# Designing a minibinder for prefoldin subunit alpha

How can a binder grip a long, largely helical surface where hydrophobic patches alternate with amides and charged groups? Covering the patches releases water, but burying a polar group is costly unless it finds a partner. This is the problem posed by prefoldin subunit alpha from Nitrososphaerota. All structures here are computed, and every verdict on binding comes from a prediction of the interface rather than a measurement.

Target sequence: MNVDQQTQVLLQQMKQLESYLTDIGNRENMAMNAIVESRAAVRATEILNNTSAEEILFPIGSGLLTKIGDKSTFFVNIGAGVTIEKNEEEVKEFLNERIKDIEKSIQALSTQKQDMAQQYNSIRAALNNIVQGQQDVRQS

Starting binder sequence: SAAGRFGPVDQKPSKGQKKLLQELYDVRIDADEERDRRQQERIARLEKEGEPFSLEVARQLKEALAEFREYVRDFKAWFKELMSQ

Predicted structure:
Amino acid sequence: MNVDQQTQVLLQQMKQLESYLTDIGNRENMAMNAIVESRAAVRATEILNNTSAEEILFPIGSGLLTKIGDKSTFFVNIGAGVTIEKNEEEVKEFLNERIKDIEKSIQALSTQKQDMAQQYNSIRAALNNIVQGQQDVRQS
Amino acid sequence: SAAGRFGPVDQKPSKGQKKLLQELYDVRIDADEERDRRQQERIARLEKEGEPFSLEVARQLKEALAEFREYVRDFKAWFKELMSQ
């Protein structure tokens, strides 16, 4: 493989790594935003849990009363405008599992970014060495 | 629509429910402001790095931030209407 072919291979590899690093950057941003949102939802759940709200009792007859209100239920947006009712325990479990999964994704993205950045820097160093050698030849 | 993203606007919350809804709203807005600030900081760091892939990520994050700000604006309008019931 001659020097011109070696240079073209390295340039193509560097372009591909730039594309991967761009994708990783966007995925990191999405994951970081999702963590903020999920933590805010946990805080909202805690407000409802710690808030002593008067229950609205509705008489249904025969001295029986039913509770009307959302003290023990939550509306969870699962995407595409769909909401699902969950009780407090179900919401906390759902959110905590989501946070745990997002944290794992951030760790994986960080490892992948570090690995690809090392490859990118190695290729850039190799290209610099080739360019330096070509400049030396031209001066001869 | 707003009803599909946030829920019905004509729920007519009671005075006690409005107090609770305001507390929940404040938590949500604080988080949205934190997210906006952190994304602006990410964009600034990427632009300072100057690498081609950093600048492309910054461009894409600016587009995403604009969409997020539109979402927050719509959420605030929905909440204002809900509380006016």
């Amino acid at each position: 493989m001659n020097v011109d072919q070696q240079t073209q291979v390295l340039l193509q590899q560097m372009k591909q790594l730039e594309s991967y690093l761009t994708d990783i950057g966007n995925r990191e941003n999405m994951a970081m935003n999702a963590i903020v949102e999920s933590r805010a939802a946990v805080r909202a759940t805690e407000i409802l849990n710690n808030t002593s709200a008067e229950e609205i009792l509705f008489p249904i007859g025969s001295g029986l009363l039913t509770k009307i209100g959302d003290k023990s239920t939550f509306f969870v947006n699962i995407g595409a405008g769909v909401t699902i009712e969950k009780n407090e325990e179900e919401v906390k479990e759902f959110l905590n599992e989501r946070i745990k999964d997002i944290e794992k994704s951030i760790q994986a993205l960080s490892t992948q970014k570090q690995d690809m950045a090392q490859q990118y820097n190695s290729i850039r160093a190799a290209l610099n060495n080739i360019v330096q050698g070509q400049q030396d030849v031209r001066q001869s | 629509s707003a009803a599909g993203r946030f829920g019905p606007v004509d729920q007519k919350p009671s005075k006690g429910q409005k107090k609770l809804l305001q507390e929940l709203y404040d938590v949500r807005i604080d988080a949205d402001e934190e997210r906006d600030r952190r994304q602006q900081e990410r964009i600034a760091r990427l632009e300072k790095e100057g690498e081609p892939f950093s600048l492309e990520v910054a461009r894409q994050l600016k587009e995403a931030l604009a969409e997020f700000r539109e979402y927050v604006r719509d959420f605030k309008a929905w909440f204002k209407e809900l509380m006016s019931q």

Each candidate edits the binder in its best form so far, called the working design.

1. What happens when Phe53, in helix 3, changes to Trp? The candidate is expected to be a much stronger binder. Phe53 rests against target Glu18, Leu21 and Tyr120. Trp keeps the latter two contacts, while binder Pro52 picks up target Glu18. The broader indole ring probably covers this patch more fully. Trp53 enters the working design.

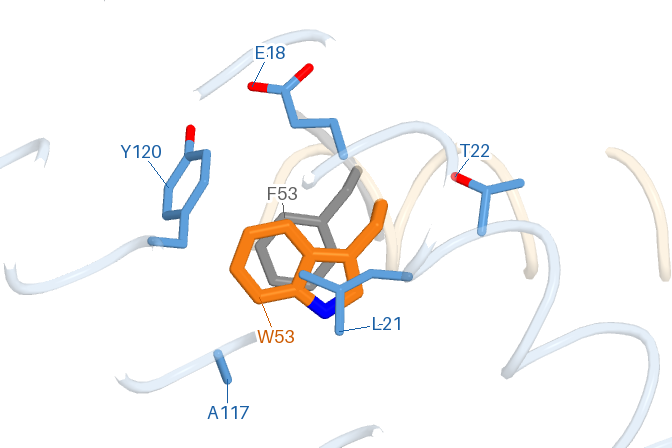
Phe53 to Trp beside target Glu18, Leu21 and Tyr120, with the old side chain gray, the new one orange and target residues blue. Only one of the repeated predictions is pictured each time, with dashes for its possible hydrogen bonds; the text follows the consensus of the predictions, so the two can differ.

2. How do Arg35 to Gly, Gln60 to Phe and Leu61 to Asp fare together? A weaker binder is expected. In helix 2, Gly35 gives up a salt bridge to target Glu37. In helix 3, Phe60 trades a hydrogen bond to target Asn26 for packing, and Asp61 makes the opposite trade at target Asn29. The lost polar pairings may matter, but no edit is isolated, and none is kept.

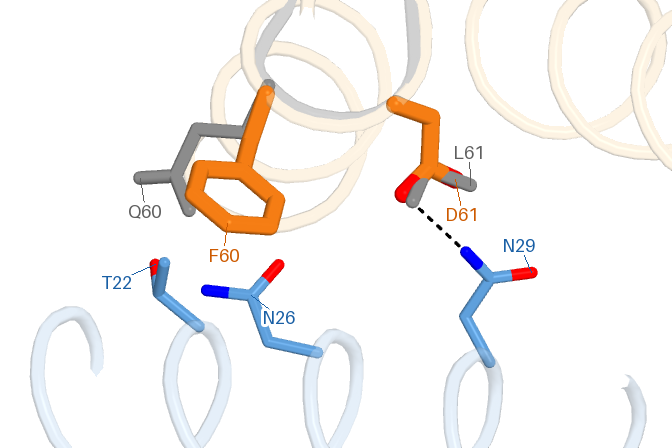
Gln60 to Phe and Leu61 to Asp near target Thr22, Asn26 and Asn29.

3. What follows from Leu20 to Ile, Arg35 to Lys and Arg42 to Ser, all in helix 2? Predicted binding is about the same. Lys35 preserves the salt bridge to target Glu37, suggesting that either positive side chain can serve. Ile20 loses target Ile47 and Leu48, and Ser42 loses hydrogen bonds to target Asn29 and Asn33, with little net effect. The working design stands.

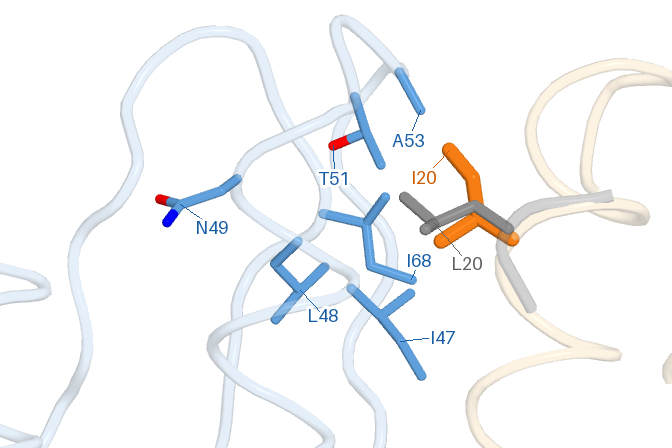
Leu20 to Ile among target Ile47, Leu48, Thr51 and Ile68.

4. What about Leu20 to Val, Glu23 to Gln and Arg38 to Asn, in the same helix? This is expected to be a stronger binder. Val20 sheds most of leucine's packing, and Gln23 still lies against target Ile47. Asn38 only grazes target Val36, which binder Glu34 and Arg35 now cover. Removing Arg38 also takes a positive charge away from target Arg39, so reduced repulsion may contribute, though the credit cannot be assigned. All three edits carry forward.

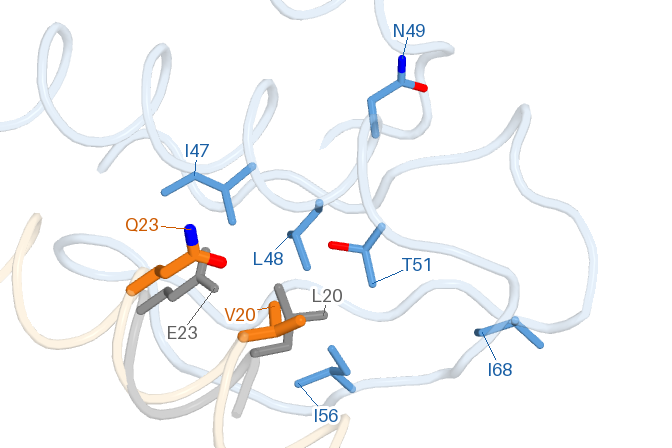
Leu20 to Val and Glu23 to Gln near target Ile47, Leu48 and Thr51.

5. What does Arg42 to Tyr do? The candidate is expected to bind about as well. Tyr keeps contact with target Asn29, reaches target Met32, and hydrogen-bonds to target Glu28 and the backbone of target Gly25. Binder Gln39 loses its hydrogen bond to target Asn29, perhaps offsetting these gains. Arg42 stays.

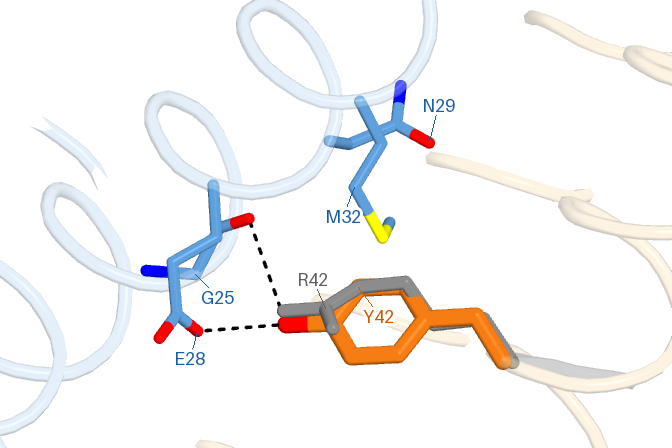
Arg42 to Tyr with target Gly25, Glu28, Asn29 and Met32.

6. How does Arg35 to Glu compare with the working design? It is expected to give a weaker binder. Glu hydrogen-bonds to target Asn33, but leaves target Val36 and puts a negative charge beside target Glu37. Exchanging a salt bridge for repulsion probably outweighs the new bond, and Arg35 remains.

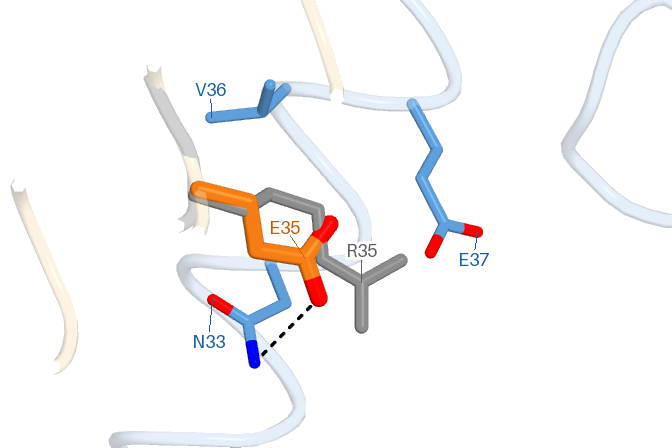
Arg35 to Glu beside target Asn33, Val36 and Glu37.

7. What is the combined effect of Gln11 to Met, Val20 to Leu and Leu61 to Ser? Little change in binding is expected. Met11, in a loop, exchanges a hydrogen bond to the backbone of target Leu57 for contact with target Glu55 and Ile56. Leu20 regains target Ile47, Leu48 and Ile68, while Ser61 scarcely reaches target Asn29. Gains and losses may cancel, and the edits are set aside.

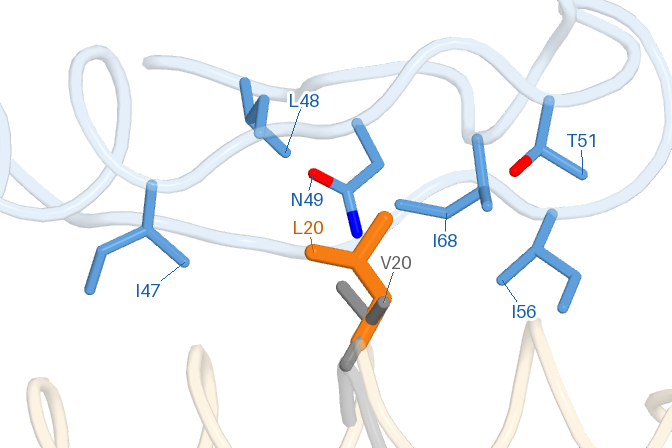
Val20 to Leu among target Ile47, Leu48 and Ile68.

8. Where does Trp53 to Met leave the design? It is expected to be a much weaker binder. Met still meets target Glu18, Leu21 and Tyr120, but misses target Thr22, and binder Pro52 and Glu56 lose their contacts too. A flexible chain apparently cannot replace the broad, rigid ring, even when it touches similar residues. Trp53 is retained.

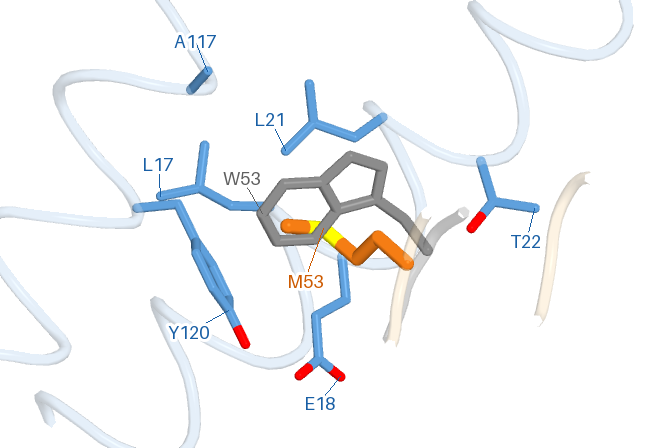
Trp53 to Met with target Glu18, Leu21, Thr22 and Tyr120.

9. What comes of Val20 to Tyr, Gln23 to Trp and Trp53 to Val? The prediction is a much weaker binder. The new rings add little: Tyr20 skims the surface, and Trp23 meets target Ile47 as Gln did. Val53 loses target Thr22 and Tyr120. Given candidate 8, removing Trp53 is the likeliest cause. None of the edits is adopted.

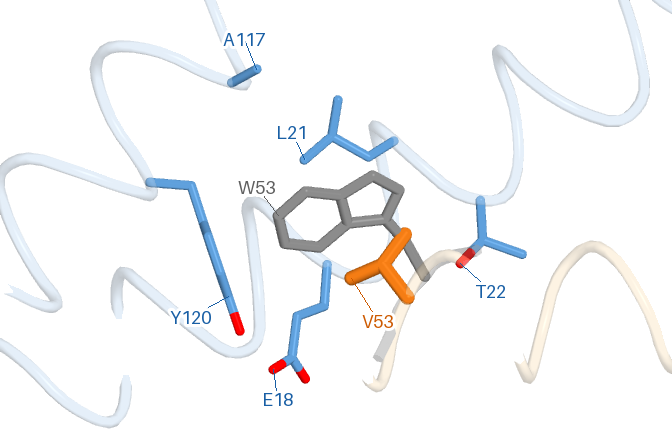
Trp53 to Val near target Glu18, Leu21, Thr22 and Tyr120.

10. How does the design respond to Phe6 to Ile, Arg35 to Ala and Pro52 to Lys? It is expected to become a much weaker binder. Ile6, in helix 1, nearly lets go of target Pro59, and Ala35 loses all of arginine's contacts. Lys52 gains a salt bridge to target Glu18, but replaces a proline that may help position binder Trp53. Any of these could contribute, and all are dropped.

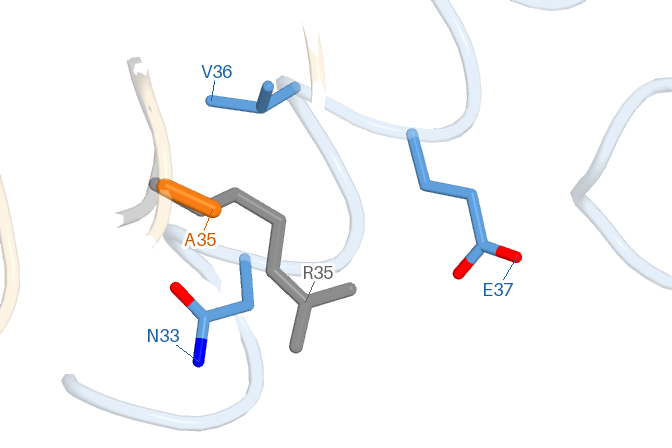
Arg35 to Ala beside target Asn33, Val36 and Glu37.

11. What results from Gln23 to Val, Gln60 to Arg and Phe75 to Leu? A much weaker binder is expected. Val23 keeps target Ile47, but Arg60 forfeits the hydrogen bond to target Asn26, and Leu75, in helix 3, loses target Phe58. Binder Gln39 also stops bonding to target Asn29. Disrupted amide pairing is one plausible cause among several. The working design is unchanged.

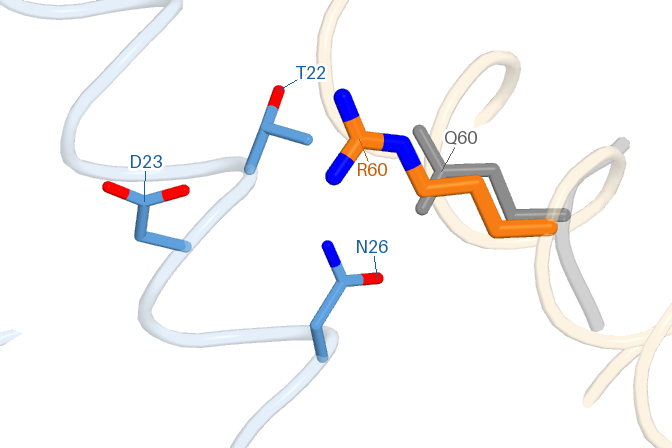
Gln60 to Arg near target Thr22, Asp23 and Asn26.

12. What about Val27 to Ala, Glu51 to Met and Phe75 to Val? Expected binding is roughly level. Ala27, in helix 2, withdraws from target Ala40, and Val75 leaves target Phe58. Met51, in a loop, swaps a salt bridge to target Arg124 for packing against target Tyr120. A new salt bridge between binder Arg28 and target Glu37 may compensate, although binder Asp32 also nears that acid. These edits are not kept.

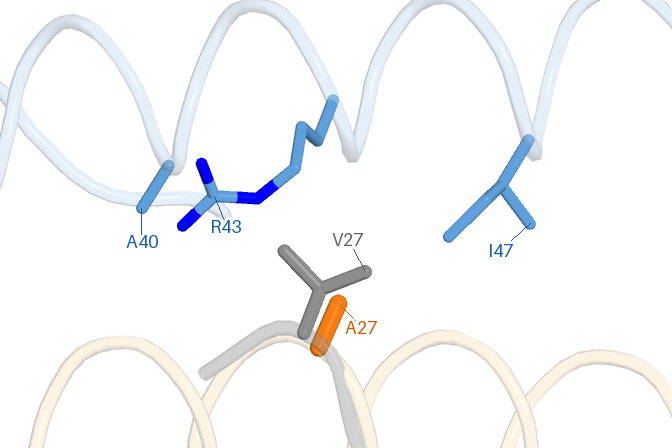
Val27 to Ala with target Ala40, Arg43 and Ile47.

13. What does Trp78 to Ile do in helix 3? The candidate is expected to be a comparable binder. Trp lies against target Phe58 and Pro59, whereas Ile makes no lasting contact. Either this ring contributes little, or the bridge from binder Arg28 to target Glu37, which appears again, makes up for it. Trp78 stays.

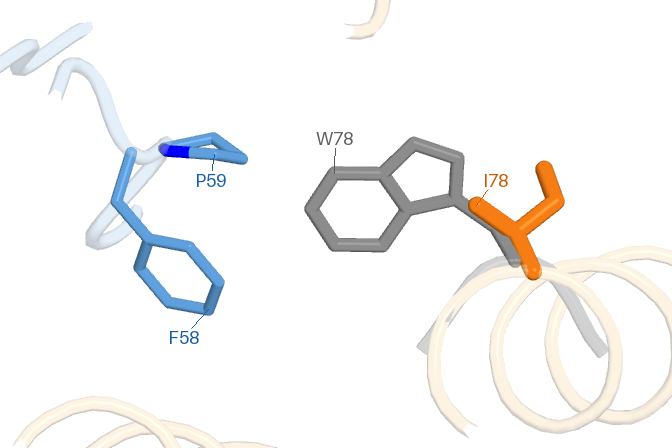
Trp78 to Ile beside target Phe58 and Pro59.

14. How do Gly16 to Tyr, Gln23 to Val and Leu24 to Phe fare in helix 2? Together they are expected to make a much weaker binder. Tyr16 finds no stable partner, and Val23 retains target Ile47. Leu24 nestles among target Ala44, Ile47, Leu48 and Phe58, but Phe keeps only the first. The ring may fit poorly, although Val23, shared with candidate 11, cannot be cleared. All three are discarded.

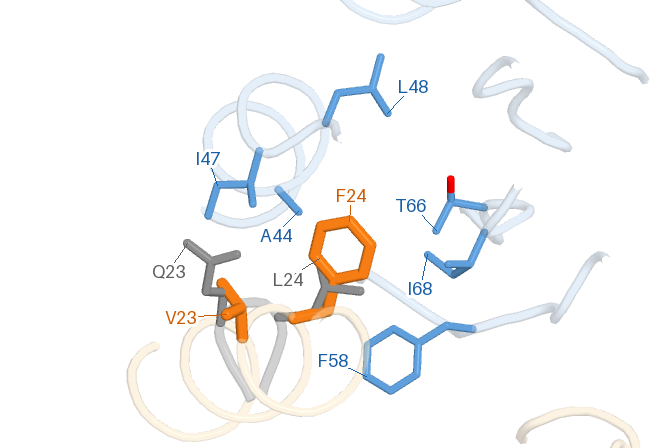
Leu24 to Phe and Gln23 to Val among target Ala44, Ile47, Leu48 and Phe58.

15. What is the effect of Glu51 to Val alone? Predicted binding hardly moves. The salt bridge to target Arg124 gives way to packing against that residue and target Tyr120, suggesting that nonpolar contact can substitute for the charge pair here. Glu51 remains.

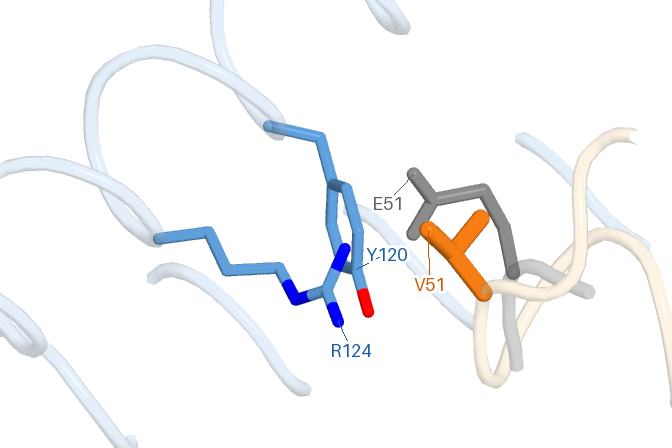
Glu51 to Val beside target Tyr120 and Arg124.

16. What happens with Arg35 to Asp? This candidate is expected to be a weaker binder. Asp keeps target Val36, loses target Asn33, and faces target Glu37 with a like charge. As with Glu, a lost salt bridge and added repulsion are the probable reasons. Arg35 is kept.

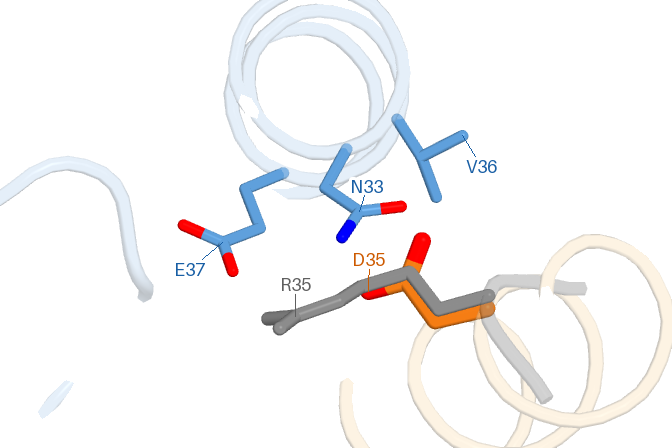
Arg35 to Asp near target Asn33, Val36 and Glu37.

The best design overall is candidate 4, which carries Leu20 to Val, Glu23 to Gln, Arg38 to Asn and Phe53 to Trp. It is expected to be a much stronger binder than the start, and its interface is predicted with confidence.

Final binder sequence: SAAGRFGPVDQKPSKGQKKVLQQLYDVRIDADEERDRNQQERIARLEKEGEPWSLEVARQLKEALAEFREYVRDFKAWFKELMSQ

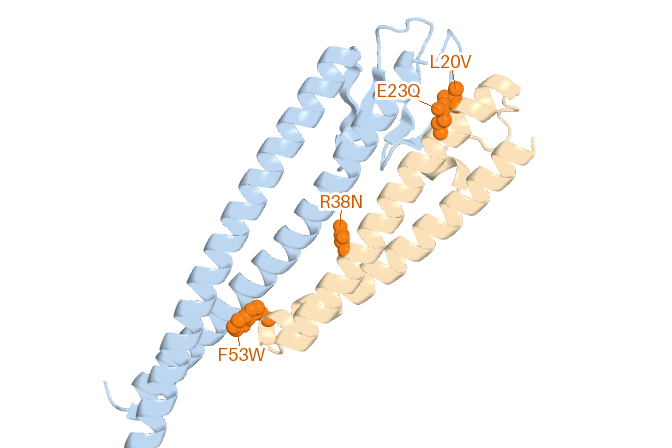
The final complex, with the target pale blue, the binder pale orange and side chains that differ from the start as orange spheres.

The predictions most clearly favor two binder features: Trp53, spread across target Glu18, Leu21, Thr22 and Tyr120, and a long positive side chain at position 35, facing target Glu37. Evidence from combined edits also supports Leu24 in the hydrophobic patch around target Leu48, Gln60 paired with target Asn26, and possibly a neutral residue at position 38, near target Arg39. Binder positions 42, 51 and 78 tolerate the replacements tried, so contact alone does not show that a residue matters. The predictions argue against smaller side chains at binder position 53, acids at 35 and, less certainly, an aromatic ring at 24.